The target is an N-acetylmuramoyl-L-alanine amidase from Sarcina, possibly a single domain of it: MYLKDGSLISIDVGILSKDITEYIINLKKQFLNKIVISIIGYFKEYGFNTRDCTPWNREFLSFGDCIFYKVKNINEISSNIHLSLEFNNSTYKGVKCFVGENCFKEEKIAKNIINSITNLGFLDLGVWYSDVYKIKNTIMPCIILRINYDILDIERDAKYLIPSLSKKIVESMIGL

The starting minibinder has 72 residues: FSRLLSDLELVMIQTAKSAEGTDEEIAEKARAAMQAFMAKQMPGLTDEQRAELRATKDDLMRQLRRNLARRR

Modelled complex:
């Protein structure tokens, strides 16, 4: 088991985008919101507490301002582990994680997440080291999970995709 | 355009997985593959998009070199 019973998991999602249209941005936001809700439900089912740190209704002047704000909130929550969920609109479905250098617990969990999600037919894009602000400046173990998927397929696929993906994420983080 | 950036990433990952050699040889093969992919895309892009595509390639190369050094 990777997490102690009753651990607090904090979650944020990437809500800012360089996508061209408001329609695509909103589809991504809706999908990410629904998947976060599903993840929280599965964690609760296993006896874990979860906090959504995403500033869903706040606007920011820049990507950097948003990241700075999120990291401050994450650290104030002082969770036992943080999951950052990102979505990339792509022509293929794939899964990638970012962890910090010498972050062995995070790397082990990230590899398990990747392995679990690839069982749903996602390409294994690997676990990568990153020194981005979120990873360097959060005070707890932090894993960034990026989901690559065709946004135009989300409405068709969401009904089964959201519960399947959420369950795999939760089970893999717990160590099941 | 975001799909194009994701496709560039996939080119790097697949090339690096299949490549043999030293860390620098693997990195150079991935860089060359990405540059070939980018060359096919550049005529259809705005100057801002071209700049972002180049910046993304540079970031991906930095990530790749870091990952190769750790996995030795």
């Amino acid at each position: 088991m990777y997490l102690k019973d009753g651990s607090l998991i904090s979650i944020d999602v990437g809500i800012l985008s360089k996508d061209i249209t408001e329609y695509i941005i909103n589809l991504k936001k809706q999908f990410l919101n629904k998947i976060v809700i599903s993840i929280i439900g599965y964690f609760k089912e296993y006896g874990f507490n979860t906090r959504d740190c995403t500033p869903w209704n706040r606007e920011f002047l820049s990507f950097g301002d948003c990241i700075f704000y999120k990291v401050k909130n994450i650290n104030e929550i002082s969770s036992n582990i943080h999951l950052s969920l990102e979505f990339n609109n792509s022509t293929y479905k794939g899964v990638k994680c970012f962890v910090g250098e010498n972050c062995f617990k995070e790397e082990k969990i990230a590899k398990n997440i990747i392995n679990s999600i690839t069982n749903l037919g996602f390409l294994d894009l690997g676990v990568w080291y990153s020194d981005v602000y979120k990873i360097k400046n959060t005070i707890m173990p932090c894993i960034i999970l990026r989901i690559n998927y065709d946004i135009l397929d989300i409405e068709r696929d969401a009904k089964y995709l959201i519960p399947s993906l959420s369950k795999k994420i939760v089970e893999s983080m717990i160590g099941l | 355009f975001s799909r194009l950036l994701s496709d560039l990433e996939l080119v790097m990952i697949q090339t690096a997985k299949s490549a043999e050699g030293t860390d620098e040889e693997i990195a150079e093969k991935a860089r060359a593959a990405m540059q070939a992919f980018m060359a096919k895309q550049m005529p259809g892009l705005t100057d801002e998009q071209r700049a972002e595509l180049r910046a993304t390639k540079d970031d991906l190369m930095r990530q790749l070199r870091r990952n190769l050094a750790r996995r030795r």

The site spans mostly strands and loops. The target offers aromatic rings (Y92, F98, W128, Y129), two leucines (L123, L125), a polar stretch from N88 to T91, and several charged side chains, including D19, K96, E101, D131 and D150.

All structures and binding outcomes here come from computation, with none measured. Each design is compared with the parent sequence, meaning the best so far. The first parent is the starting binder, which has no reliably predicted position on the target. Residues below belong to the binder unless marked as the target's.

## Design 1: two serines

Problem: S2T with S6Q: keep or toss?

Solution: Toss; predicted binding worsens. Both serines in helix 1 become larger polar residues. Neither version has a dependable placement on the target, so contacts cannot explain the loss.

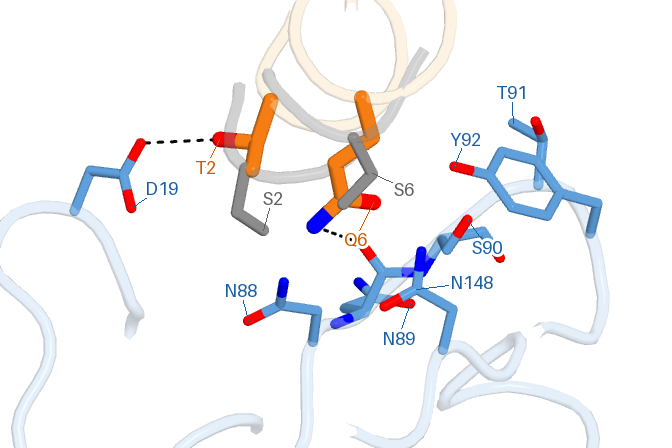
S2T and S6Q, with old side chains in gray, new ones in orange, and target residues including D19, N89 and Y92 in blue. Throughout, dashed lines are the polar contacts of just the one model drawn; the text counts only contacts that most of the models share.

## Design 2: positions 13 and 71

Problem: Good or bad for binding: I13M with R71D?

Solution: Bad, by prediction. Helix 1 trades a branched hydrophobic side chain for a flexible one, while the end of helix 3 reverses a charge. The pose remains uncertain, and either replacement could be responsible.

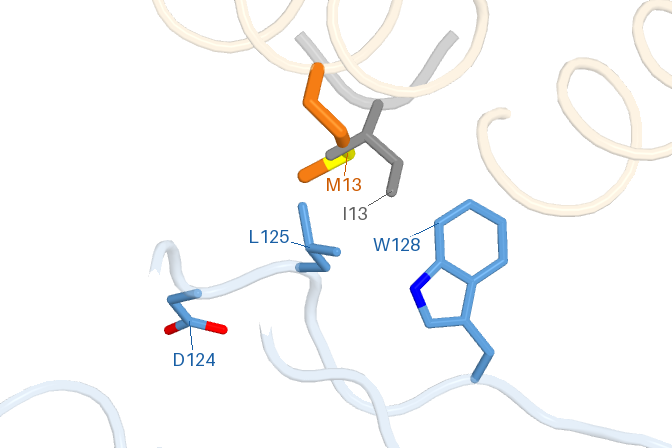
I13M with target D124, L125 and W128.

## Design 3: leucine and phenylalanine

Problem: Is this binder improved by S6L and L10F?

Solution: It appears not; modelled binding worsens. The pair adds hydrophobic bulk on successive turns of helix 1, but no clear binding arrangement emerges.

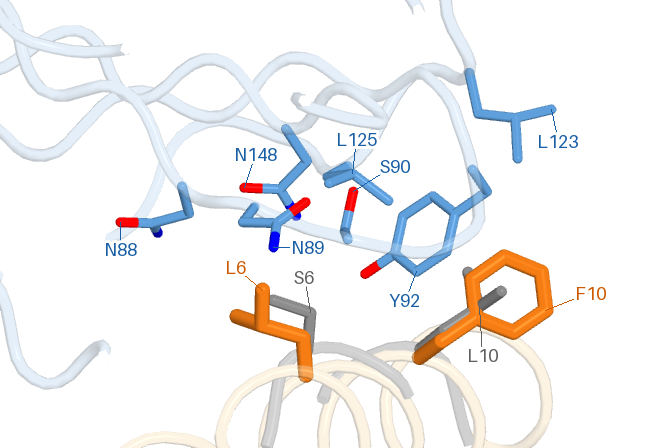
S6L and L10F with target residues including N88, S90, Y92 and L123.

## Design 4: two arginines

Problem: Is the variant with R3I and R71T a weaker or stronger partner for the target?

Solution: Apparently neither, so the parent sequence stays. Removing a positive charge near each end of the binder leaves predicted binding about level and the pose unresolved.

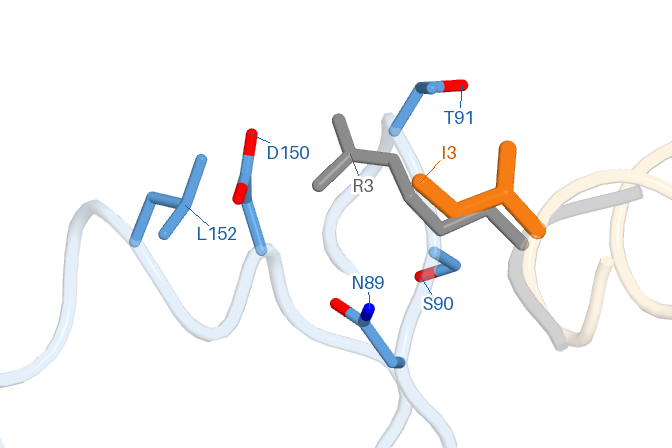
R3I with target N89, S90, T91, D150 and L152.

## Design 5: positions 2 and 12

Problem: Do S2E and M12F leave binding better or worse than in the parent sequence?

Solution: Neither; computed binding looks about equal. Helix 1 gains an acid and an aromatic ring without finding a definite position on the target. The pair is set aside.

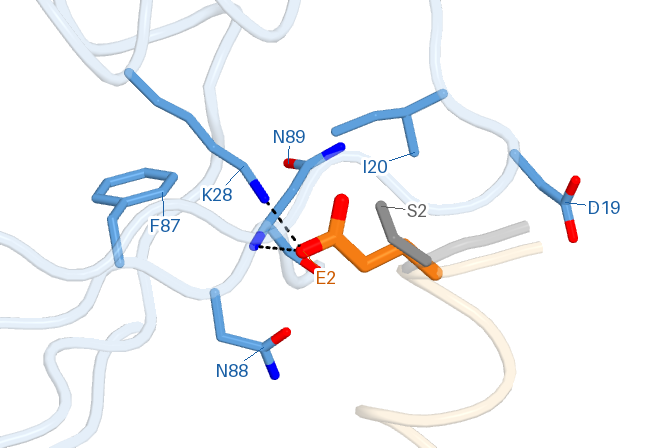
S2E with target residues including D19, N88 and N89.

## Design 6: alanine and histidine

Problem: R3A with M12H: keep or toss?

Solution: Toss; binding is predicted to weaken. Helix 1 loses a long charged side chain and swaps methionine for a more polar ring. There are no trustworthy contacts to show which matters.

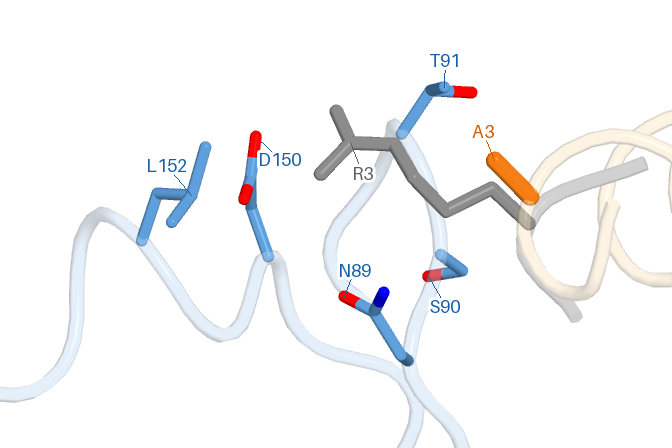
R3A with target residues including N89, S90 and D150.

## Design 7: two leucines

Problem: Are L10F and L64M good or bad for binding?

Solution: Bad, the prediction says. These replacements in helices 1 and 3 stay hydrophobic but change shape, and placement is still uncertain. Both designs containing L10F fare worse, which casts suspicion on it, although it is never tested alone.

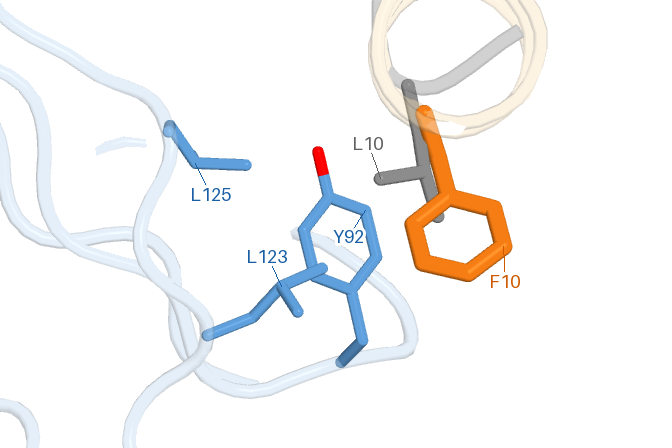
L10F with target Y92, L123 and L125.

## Design 8: positions 3 and 52

Problem: Do R3E and E52F improve this binder?

Solution: It appears not; predicted binding hardly changes. A charge reverses in helix 1 and an acid becomes aromatic in helix 3, still without a settled pose. The parent sequence stands.

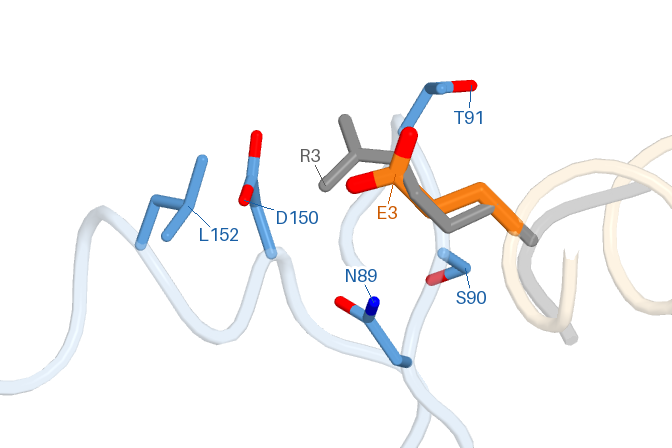
R3E with target residues including N89, T91 and D150.

## Design 9: tryptophan and lysine

Problem: Do N67W and R70K make a weaker or stronger partner?

Solution: Weaker, as modelled. Late in helix 3, a small amide becomes a bulky ring, and lysine keeps arginine's charge with fewer ways to hydrogen bond. Without a reliable complex, the cause stays open.

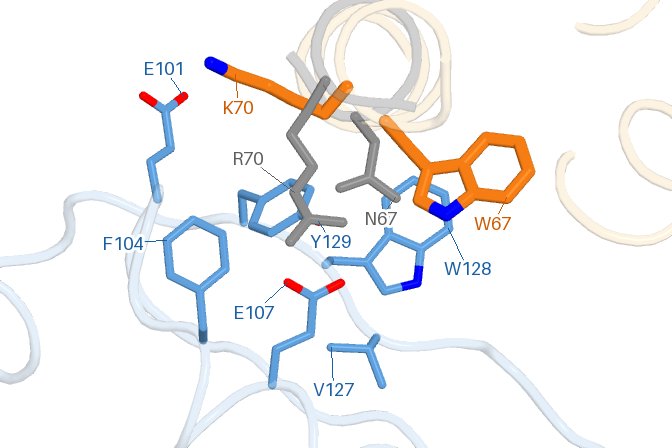
N67W and R70K with target residues including E101, W128 and Y129.

## Design 10: neighbors in helix 3

Problem: Is binding better or worse than the parent's with R66I and N67D?

Solution: Worse, by prediction. Losing arginine and gaining aspartate makes this stretch more negative, but the binder's position is too uncertain to tie that to any target residue.

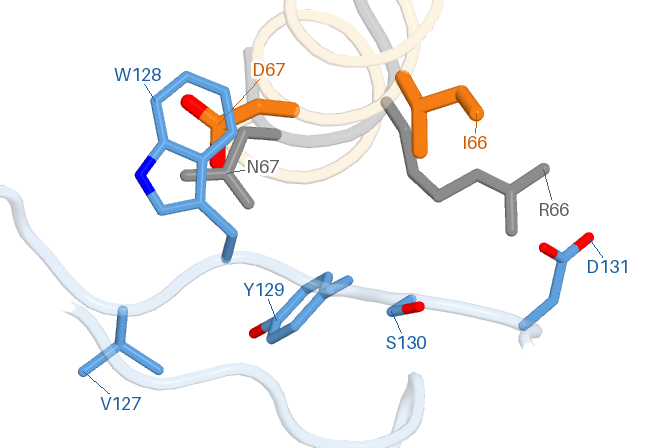
R66I and N67D with target residues V127 through D131.

## Design 11: positions 7 and 63

Problem: D7S with Q63L: keep or toss?

Solution: Keep; predicted binding improves, and the binder has a well-defined pose for the first time. In helix 3, L63 rests against target F98 and W128. In helix 1, S7 only grazes target T91 and Y92.

Leucine plausibly suits those aromatic rings better than polar glutamine does. Removing the charge at position 7 may help too, so the credit belongs to the pair. Both enter the parent sequence.

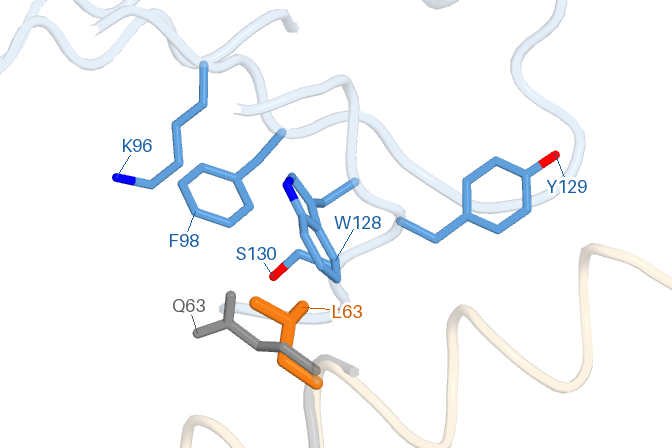
Q63L with target residues including K96, F98 and W128.

## Design 12: glutamate and leucine

Problem: Good or bad for binding: S2E with S6L?

Solution: Good; computed binding improves, and both carry forward. S2 hydrogen bonds to target D19, whereas E2 lies against target N89 and bonds to its backbone. L6 gives up serine's hydrogen bond to that same backbone, but extends its packing from target S90 to N88 and N148. Its own backbone still bonds to target Y92. Nearby, R3 gains a hydrogen bond to the backbone of target S90.

The replacements may be complementary, with E2 taking over a polar contact while L6 covers more surface. Each appears in an earlier design that brings no gain, suggesting that the rest of the sequence matters.

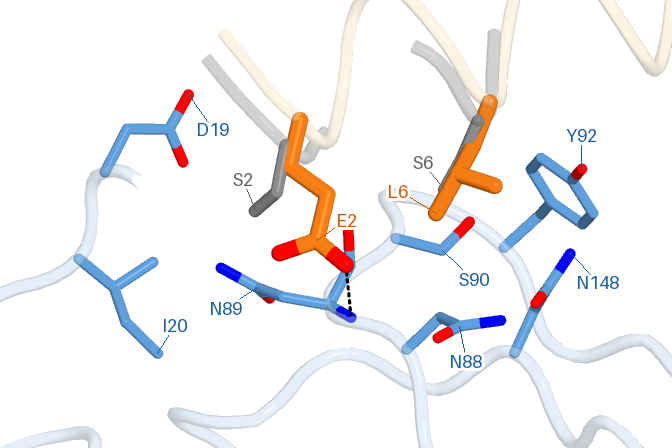
S2E and S6L with target residues including D19, N88, N89, S90 and N148.

## Design 13: tyrosine and arginine

Problem: Is the binder improved by I13Y and L63R?

Solution: It appears not; predicted binding is far worse, and the pair is dropped. In the parent sequence, I13 sits against target L125 and W128, and L63 against target F98 and W128. The variant has no dependable pose. A larger ring and a positive charge probably fit this hydrophobic cluster poorly, though either alone might account for the loss.

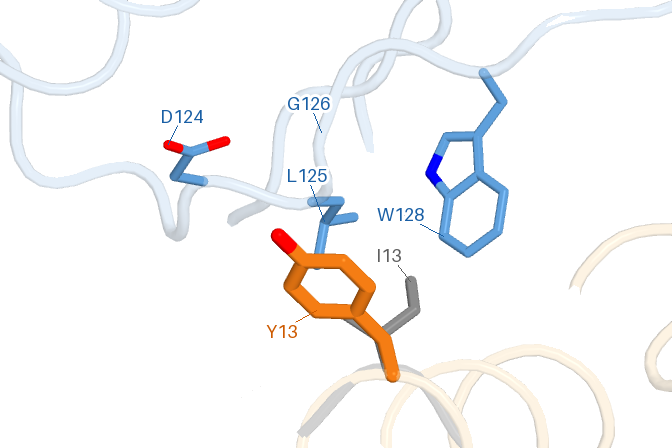
I13Y, laid onto the parent's pose, with target D124, L125, G126 and W128.

## Design 14: valine and aspartate

Problem: Is the variant with L6V and L10D a weaker or stronger partner?

Solution: Weaker, the prediction suggests, so both leucines stay. The binder takes a different pose. Where L6 meets target N88, S90 and N148, the shorter V6 makes no consistent contact. D10 hydrogen bonds to target Y92, replacing leucine's packing against target Y92 and L123. The new bond seemingly cannot make up for the lost packing.

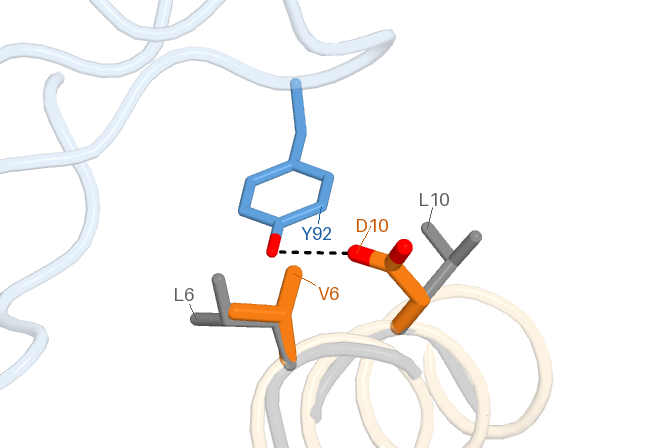
L6V and L10D with target Y92, the parent binder laid onto the variant's pose.

## Design 15: positions 2 and 63

Problem: Do E2Q and L63Y leave binding better or worse than in the parent sequence?

Solution: Much worse, as computed, and neither is kept. The pose becomes uncertain, leaving no clear counterpart to E2's bond with target N89 or L63's packing against target F98 and W128. Glutamine can still hydrogen bond, so bulky tyrosine is the likelier cause. That inference agrees with design 13, but neither design isolates position 63.

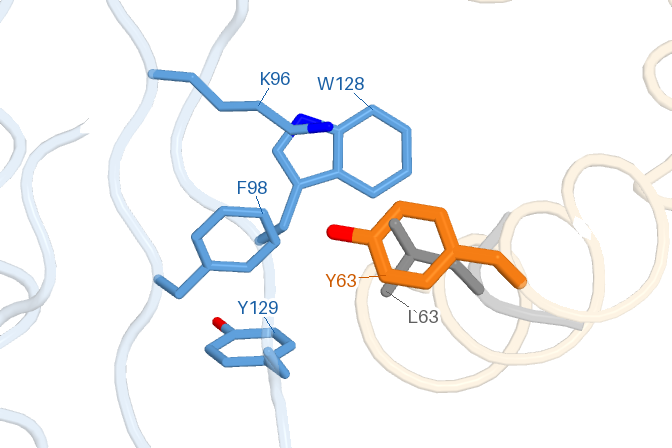
L63Y with target K96, F98, W128 and Y129.

## Design 16: two methionines

Problem: F1M with R66M: keep or toss?

Solution: Keep; predicted binding improves greatly, and both join the parent sequence. In the loop at the binder's start, F1 only brushes target D19, while M1 packs against it. In helix 3, R66 forms salt bridges with target E101 and D131 and leans on the latter. M66 gives those up to rest on target S130, and R62 picks up a salt bridge to target D131.

Losing salt bridges need not be costly, since exposed charges also interact well with water, and here a neighboring arginine may compensate. Better packing at either methionine could contribute to the gain.

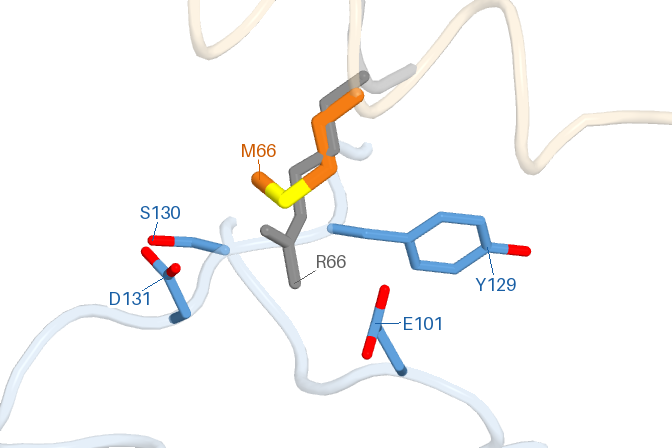
R66M with target E101, Y129, S130 and D131.

## Design 17: positions 67 and 70

Problem: Good or bad for binding: N67E with R70V?

Solution: Bad; modelled binding falls sharply, and the parent sequence stays. N67 nestles against target W128 and Y129 and hydrogen bonds to the latter's backbone. R70 lies along target Y129 and E101, forming a salt bridge with the acid. The variant can no longer be placed reliably. Valine cannot make that bridge, and glutamate adds negative charge near an acidic patch, so either may be at fault.

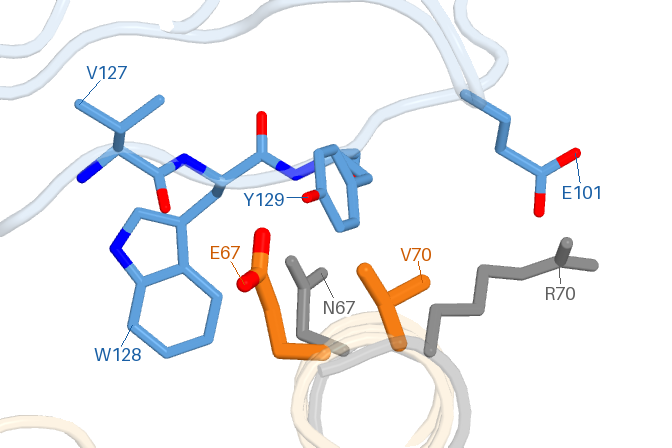
N67E and R70V, laid onto the parent's pose, with target E101, V127, W128 and Y129.

## What this target wants

The best sequence is design 16: MERLLLSLELVMIQTAKSAEGTDEEIAEKARAAMQAFMAKQMPGLTDEQRAELRATKDDLMRLLRMNLARRR

It carries F1M, S2E, S6L, D7S, Q63L and R66M, has a confidently modelled interface, and is predicted to bind far better than the start.

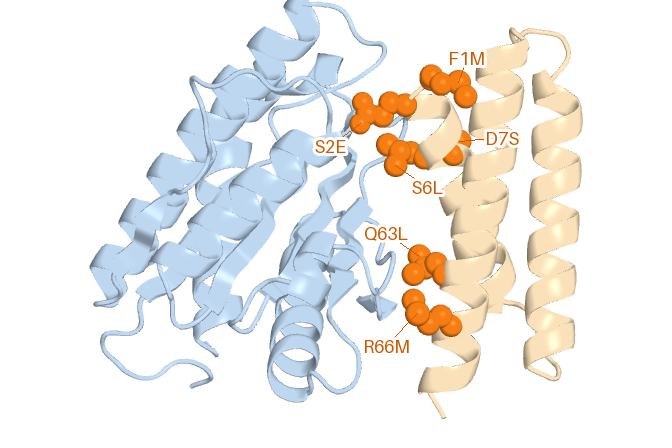
The final complex, with the target in pale blue, the binder in pale orange, and side chains that differ from the start as orange spheres.

The predictions favor a hydrophobic cluster around target W128, supplied by M12, I13, L63 and L64. Leucine at position 63 also reaches target F98, and I13 reaches target L125.

Along helix 1, they favor leucines at positions 6 and 10, covering target N88, S90, N148 and Y92. Polar side chains flank this packing: E2 and R3 bond to the backbones of target N89 and S90, and K17 to that of target D124. Salt bridges join R3 to target D150 and E9 to target K96.

Along helix 3, the favored pattern is positive charge at positions 62 and 70, facing target D131 and E101, with a small amide at 67 for the backbone of target Y129. Methionine at 66 is favored together with methionine at 1.

Because every replacement comes in a pair, the warnings apply to combinations. The predictions argue against adding bulky or charged residues at positions 13 and 63, shortening the leucines at 6 and 10, and giving up the asparagine and arginine at 67 and 70.